# Editing a minibinder against a Marinobacter DUF192 protein

The target is a DUF192 domain-containing protein from Marinobacter sp. Its binding site combines an arginine-rich helix, loops bearing aromatic side chains, and a hydrophobic stretch near the N-terminus.

Target sequence: MLRRQVAATLLTILVASSAWARDTMQLCVAAAEPQPGVAHTLTVEIARTPEERRRGLMDRESLAAQQGMLFVFANDRPANSGFWMYRTLIPLDIAYLNAAGTIVAIRNMTPCPAGSSNCPTYEPGTKYRYALEVNGGYFAARGIAAGGSVWGSGQAGCASPPDPAAKRLLSEQQAP

Starting binder, 80 residues: MTEEELIDELDFELYFFFIGPADGDGDDYTEEELIEMVKFFMSKLSEEVRLKVFKKFYSQNKDAFEKNNFTFEDLLKLFQ

Backbone model:
Amino acid sequence: MLRRQVAATLLTILVASSAWARDTMQLCVAAAEPQPGVAHTLTVEIARTPEERRRGLMDRESLAAQQGMLFVFANDRPANSGFWMYRTLIPLDIAYLNAAGTIVAIRNMTPCPAGSSNCPTYEPGTKYRYALEVNGGYFAARGIAAGGSVWGSGQAGCASPPDPAAKRLLSEQQAP
Amino acid sequence: MTEEELIDELDFELYFFFIGPADGDGDDYTEEELIEMVKFFMSKLSEEVRLKVFKKFYSQNKDAFEKNNFTFEDLLKLFQ
Repeated sequence: MLRRQVAATLLTILVASSAWARDTMQLCVAAAEPQPGVAHTLTVEIARTPEERRRGLMDRESLAAQQGMLFVFANDRPANSGFWMYRTLIPLDIAYLNAAGTIVAIRNMTPCPAGSSNCPTYEPGTKYRYALEVNGGYFAARGIAAGGSVWGSGQAGCASPPDPAAKRLLSEQQAP
Repeated sequence: MTEEELIDELDFELYFFFIGPADGDGDDYTEEELIEMVKFFMSKLSEEVRLKVFKKFYSQNKDAFEKNNFTFEDLLKLFQ
């Protein structure tokens, strides 16, 4: 009893403190048929811990056009493991990504007021390792659909194409 | 945290526990850990205030609770 309460309390306190100081990174996003110079830069907050992922973009009144959030999981998530929009005040799109950063599904999600039992879950219909949330309409405006790619920008930014041999969007040291 | 912030957090913990996606964000916490999170925010509020939060939550989801034969007293019992 005491050990569990202490462990849960310490985990909650530590995670809550970390949630307010989230890391960011730059990502590149491109359609499945890439053309030279047609990769888009996003600056994303990274949600790594269970608490960071639960909070997500809740209560945000706005999100800049080239900003988003990358949700990172230790293992592949099942096809029915969707996201919801509880206390999410702005429309969002979500791209579900496999471990290599390939877009396997996109869903358009509408705001859902707090305390509503009618906040739907938006399921990818296939396994995924990451989820990328951006402003509603982001992918359609750029012609990005399933089969597109997401990768970390290198020192040269998004001018460098993804390493075709890369098996993961994030290294094992960058994963939870 | 202000009283209003604590009320919002208790409401979130209740909503996540009962209605949130089962396999999305909740899989990394056990049911027991989620119960302790609810209890944590309960302990920061007076009995009167937390009963108001629980009554509001139950009434907002009354049809679902009644369909499953889950009463307001069952709700209180779960977090005792």

All structures and outcomes here are computed rather than measured, with each effect judged by comparing predicted interfaces.

At the start, the binder's first helix pairs Glu9 and Glu13 with target Arg55 and Arg54, and sets Phe12 and Phe16 against Arg54. The following binder loop reaches target Pro50, Arg53, Arg77 and Trp84.

## Round 1: E9D/D25E/E32P

What comes of resizing two acids and adding a proline? The model finds binding far less likely, and cannot place the binder reliably. Shortening binder Glu9 may break its salt bridge with target Arg55, or Pro32 may disturb the binder's second helix, but the effects cannot be separated.

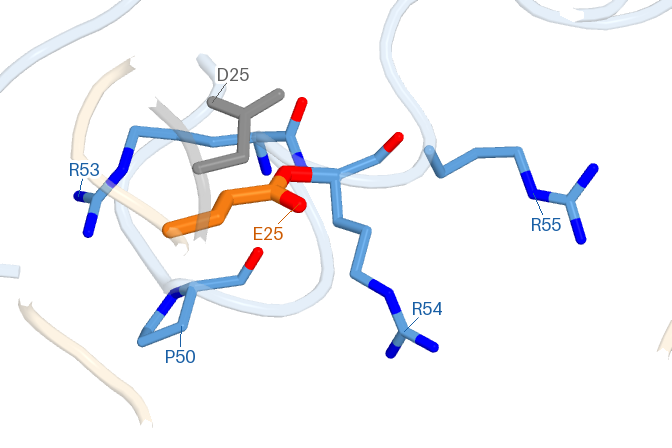
D25E near target Arg53 and Arg54, with the old side chain gray, the new one orange and target residues blue. Throughout, dashed lines are the polar contacts of just the one model drawn; the text counts only contacts that most of the models share.

## Round 2: Y15I/D28E

How do an isoleucine and a longer loop acid fare? Binding is less likely, by the model. Binder Glu28 keeps the salt bridge to target Arg53. In a shifted pose, binder Ile15 rests against target Trp84 and Tyr86 but lacks tyrosine's hydrogen bond to the Ser116 backbone, a possible cost.

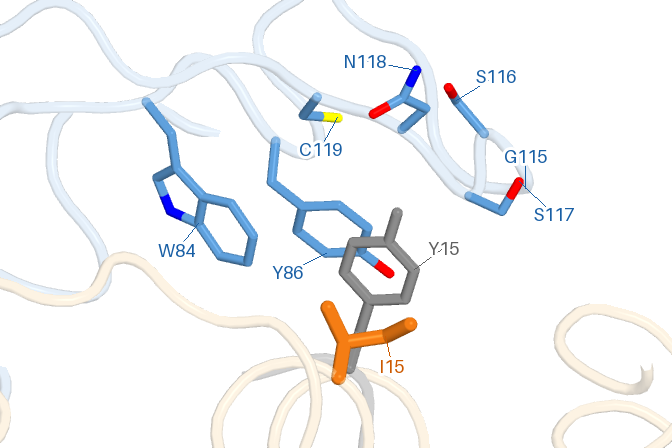
Y15I beside target Trp84, Tyr86 and Ser116.

## Round 3: E13M/F16M/P21K

What about two methionines and a lysine? Predicted binding becomes far less likely, with no dependable pose. The replacements remove both an acid and a ring from target Arg54, plus the proline lying against target Trp84. Any of these losses could matter.

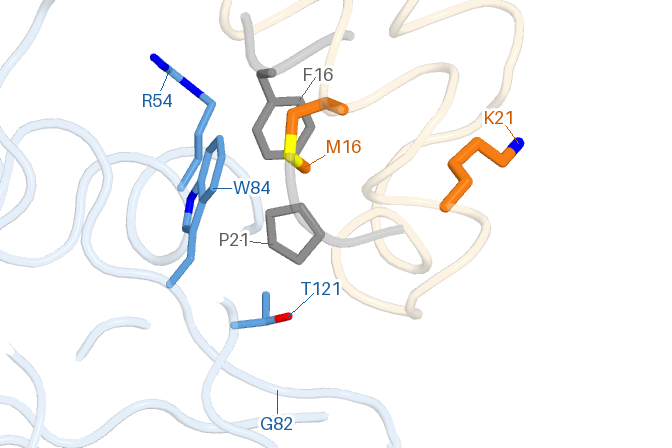
F16M and P21K with target Arg54 and Trp84.

## Round 4: D8E

Does a longer acid matter at binder position 8? The modelled chance of binding stays about the same, so the starting design remains the current lead. Both versions make a backbone hydrogen bond with target Arg87, which plausibly makes side-chain length unimportant.

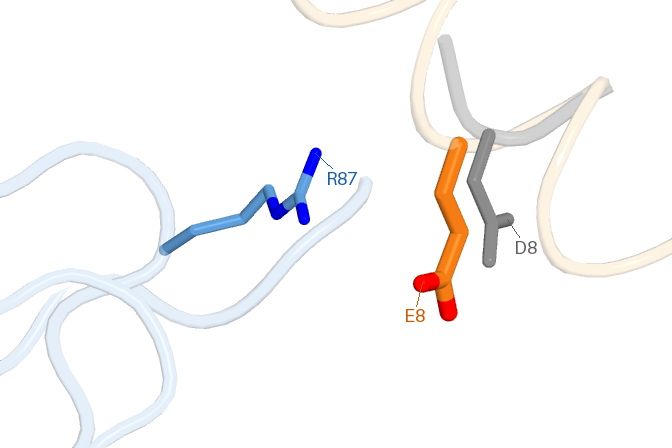
D8E next to target Arg87.

## Round 5: I19F

What if the binder's first helix gains another ring? The model rates this design more likely to bind, and it becomes the current lead. The contacts do not explain why: binder Ile19 sits against target Trp84, whereas Phe19 only grazes it after the pose shifts.

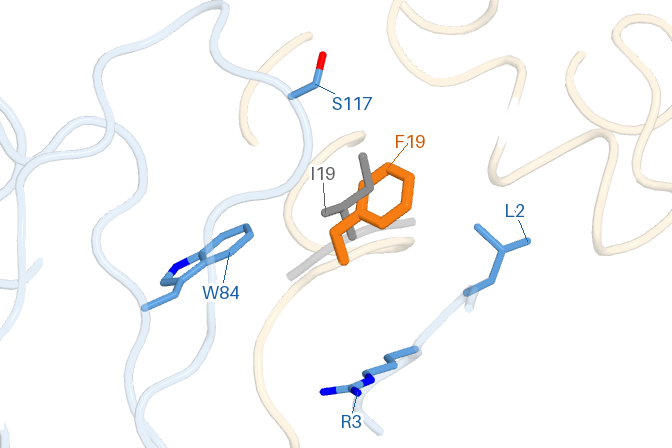
I19F with target Trp84 and Ser117.

## Round 6: D25Q

What does a neutral amide do in the binder's loop? It leaves binding about as likely in the model, and is not kept. Unlike the aspartate, binder Gln25 hydrogen-bonds to the backbone of target Arg53 and Trp84 and touches Phe83. Losses elsewhere, including binder Asp27's salt bridge to target Arg77, may cancel those gains.

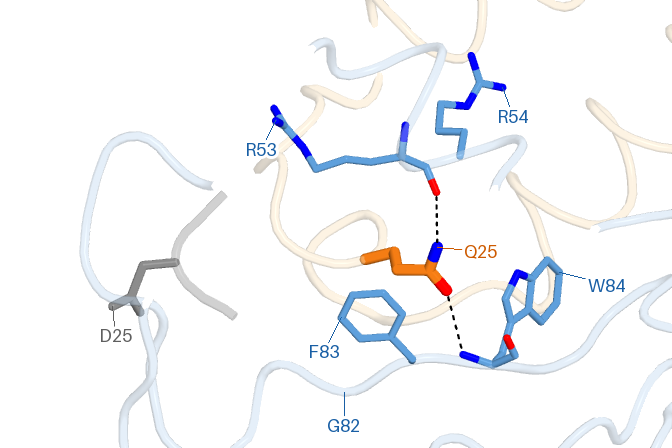
D25Q near target Arg53, Phe83 and Trp84, with the old binder laid onto the new pose.

## Round 7: Y29E

What happens when the loop's tyrosine becomes an acid? The design is predicted to be less likely to bind. Binder Tyr29 lies against target Pro50 and Arg54 and hydrogen-bonds to Glu51. Glutamate gains a salt bridge with Arg54 but loses the other two partners, suggesting that charge cannot replace the ring and hydroxyl.

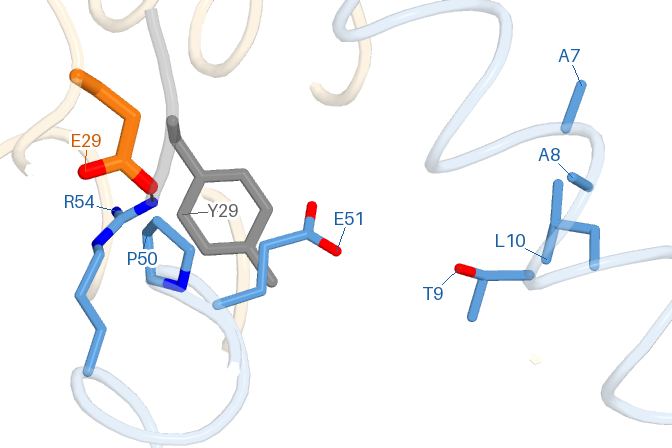
Y29E among target Pro50, Glu51 and Arg54.

## Round 8: D11K/F12Q/N68D

How does the binder take a charge reversal, a glutamine and a new acid? By the model, it is far less likely to bind, and its placement becomes uncertain. Binder Phe12 normally nestles among target Arg54, Arg55, Met58 and Tyr86, making its loss a natural suspect. However, binder Asp11, which hydrogen-bonds to Tyr86, changes too.

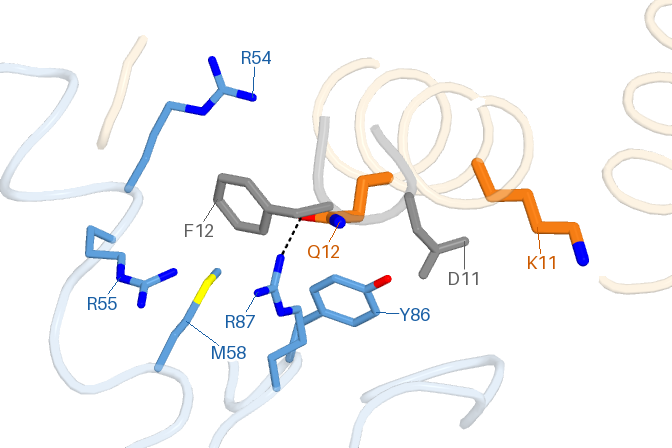
F12Q and D11K with target Arg54, Met58 and Tyr86.

## Round 9: Y15M/F17N/G26A

What follows from replacing two rings and a glycine? The computed likelihood of binding falls sharply. Binder Met15 still meets target Tyr86, and binder position 17 has no steady partner either way. The binder's loop trades contacts, with Asp28 leaving target Pro50. Phe17 or Gly26 may support the binder's own shape.

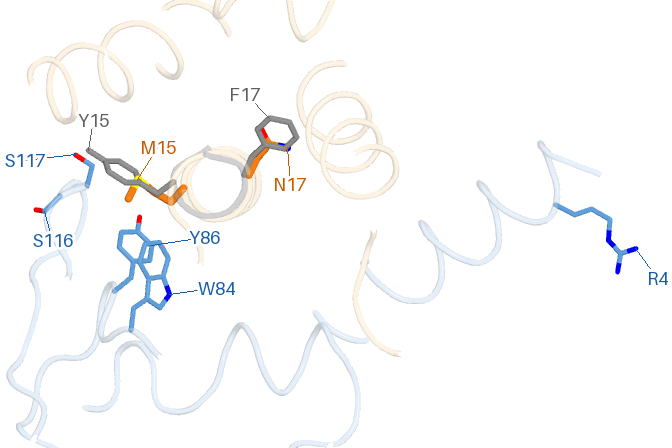
Y15M and F17N with target Trp84 and Tyr86.

## Round 10: F19E/Y29T

Can polar side chains stand in at binder positions 19 and 29? Binding is far less likely according to the model, which settles on no clear pose. Threonine probably cannot reproduce tyrosine's contacts with target Pro50 and Glu51, though a charge beside target Trp84 may also contribute.

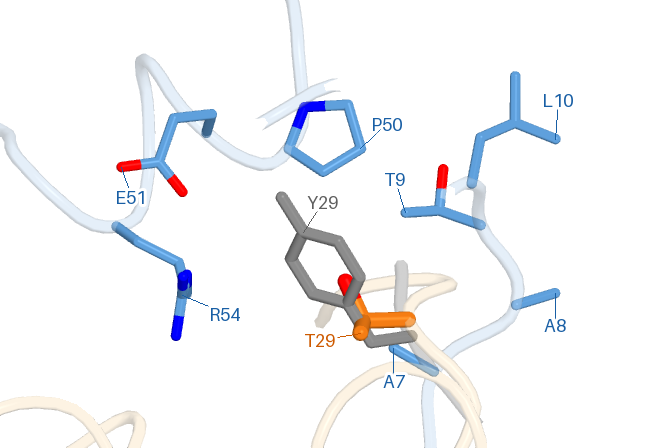
Y29T near target Pro50, Glu51 and Arg54, with the variant laid onto the earlier design's pose.

## Round 11: K52E

Does reversing a charge in the binder's third helix register? The predicted chance of binding hardly moves, and the current lead stands. Neither side chain has a steady target contact, which fits the result.

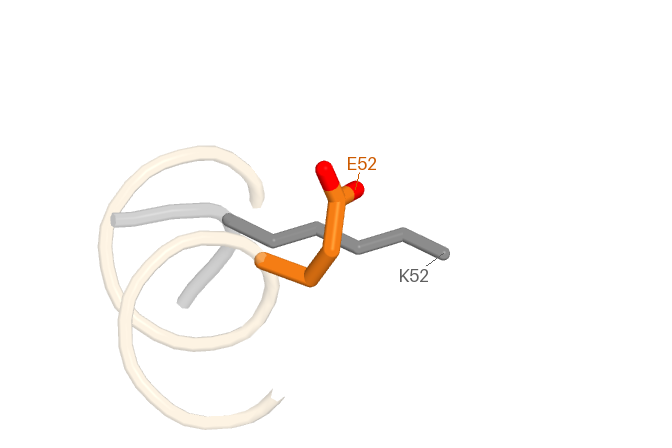
K52E, with no target residue close enough to draw.

## Round 12: D11E/L78K

What about a longer acid in the first helix and a lysine in the fourth? Together they make binding more likely in the model, and both join the current lead. The contacts offer no clear reason. As the pose shifts, binder position 11 trades its hydrogen bond with target Tyr86 for a faint touch, while position 78 remains without a steady partner.

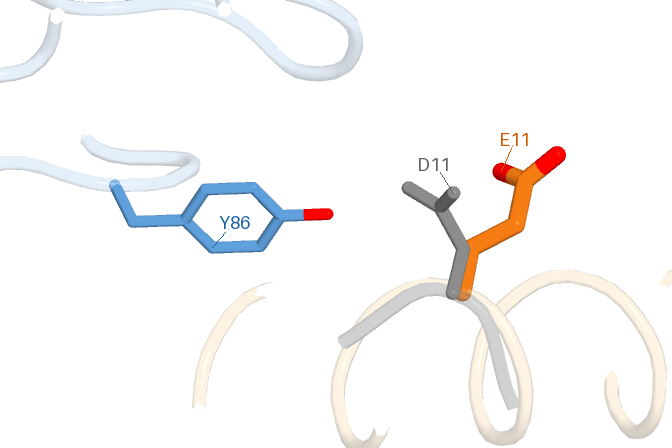
D11E beside target Tyr86.

## Round 13: E11R/Y15H/N61R

How do two arginines and a histidine affect things? The model judges binding more likely, and all three carry forward. Binder Asn61 simply rests on target Ser117, whereas Arg61 also hydrogen-bonds to its backbone and reaches Asn118. That reach may help, though it is not tested alone. Binder His15 keeps a ring against target Tyr86, which binder Arg11 only brushes.

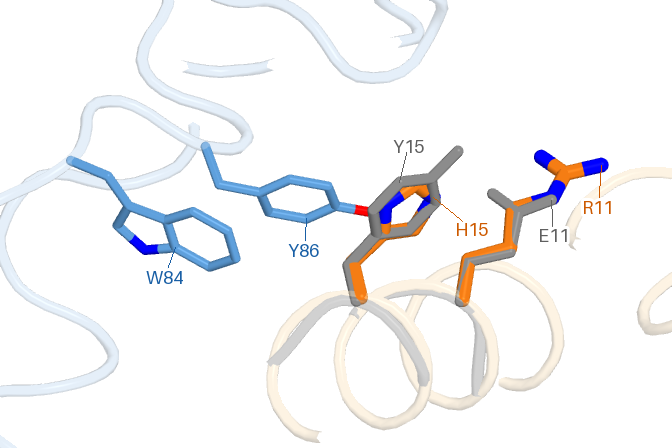
Y15H and E11R near target Trp84 and Tyr86, with the old binder laid onto the new pose.

## Round 14: H15I/G24E/D25Q

What does isoleucine do alongside two loop replacements? This variant is far less likely to bind, by the model, and is dropped. Binder Ile15 meets target Trp84 and Tyr86, but binder Phe16 leaves Trp84 and binder Arg61 loses its hydrogen bond to target Ser117. Replacing binder Gly24 may also restrict the loop's shape.

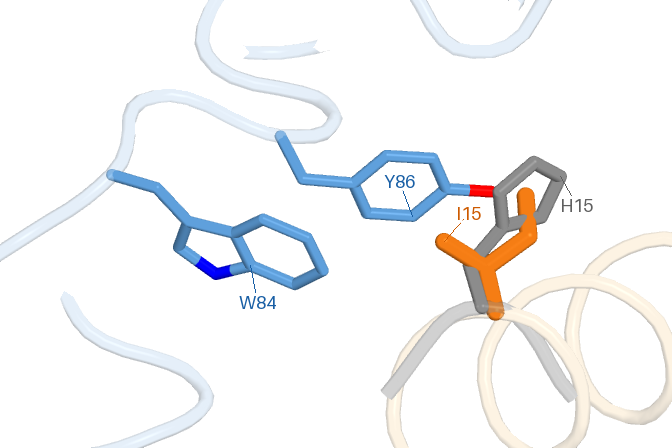
H15I with target Trp84 and Tyr86.

## Round 15: D27T/E33P/E36D

What happens when three binder acids change, one to proline? Modelled binding is far less likely, and no trustworthy pose emerges. Binder Glu33 and Glu36 only skim the target's N-terminal stretch, and Asp27 has no steady contact in the current lead. Proline may instead distort the binder's second helix.

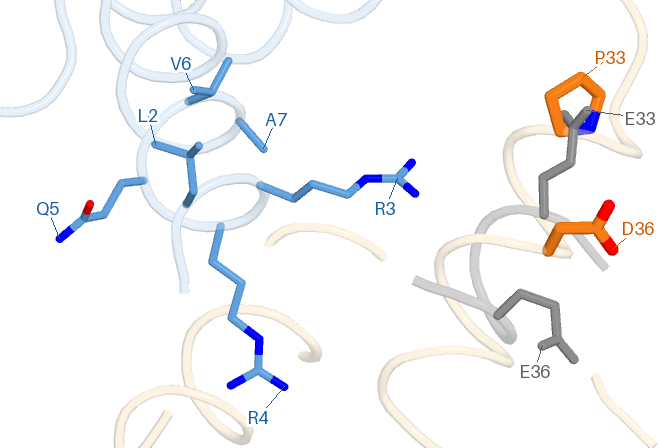
E33P and E36D near target Arg4, Val6 and Ala7.

## The resulting design: D11R/Y15H/I19F/N61R/L78K

The best design comes from round 13. The model finds it far more likely to bind than the start, and is confident in its interface.

Final sequence: MTEEELIDELRFELHFFFFGPADGDGDDYTEEELIEMVKFFMSKLSEEVRLKVFKKFYSQRKDAFEKNNFTFEDLLKKFQ

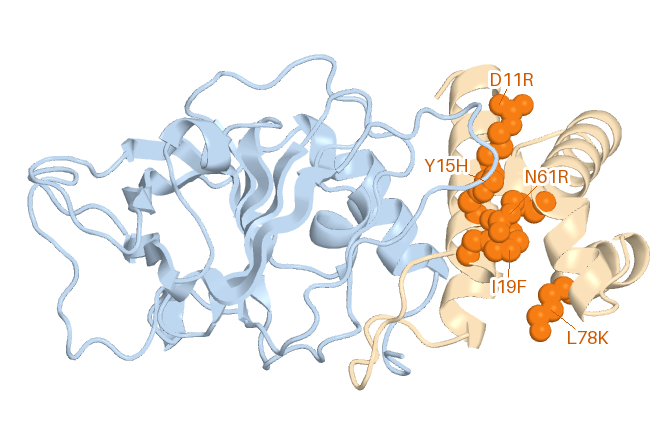
The whole final complex, with the target pale blue, the binder pale orange and side chains that differ from the start as orange spheres.

## What this target wants

The predictions favor acids and aromatic rings around the target's arginine-rich helix. Binder Glu9, Glu13 and Asp28 pair with target Arg55, Arg54 and Arg53, while binder Phe12 and Phe16 cover Arg54 and reach target Tyr86 and Trp84. Binder Tyr29, whose ring and hydroxyl suit target Pro50 and Glu51, has the most direct support, since glutamate alone there lowers the predicted chance of binding.

Around this core, the model prefers phenylalanine to isoleucine at binder position 19. A polar ring at 15 and a long hydrogen-bond donor at 61 also appear favorable, though only as parts of combined replacements. Binder Pro21 meets target Trp84, binder Asp23 pairs with target Arg77, and binder Phe40 and Phe41 rest on target Leu11.

The predictions argue against combinations that strip out the binder's aromatic rings or put proline in its second helix. They also give no reason to chase a new hydrogen bond or salt bridge at the expense of existing contacts.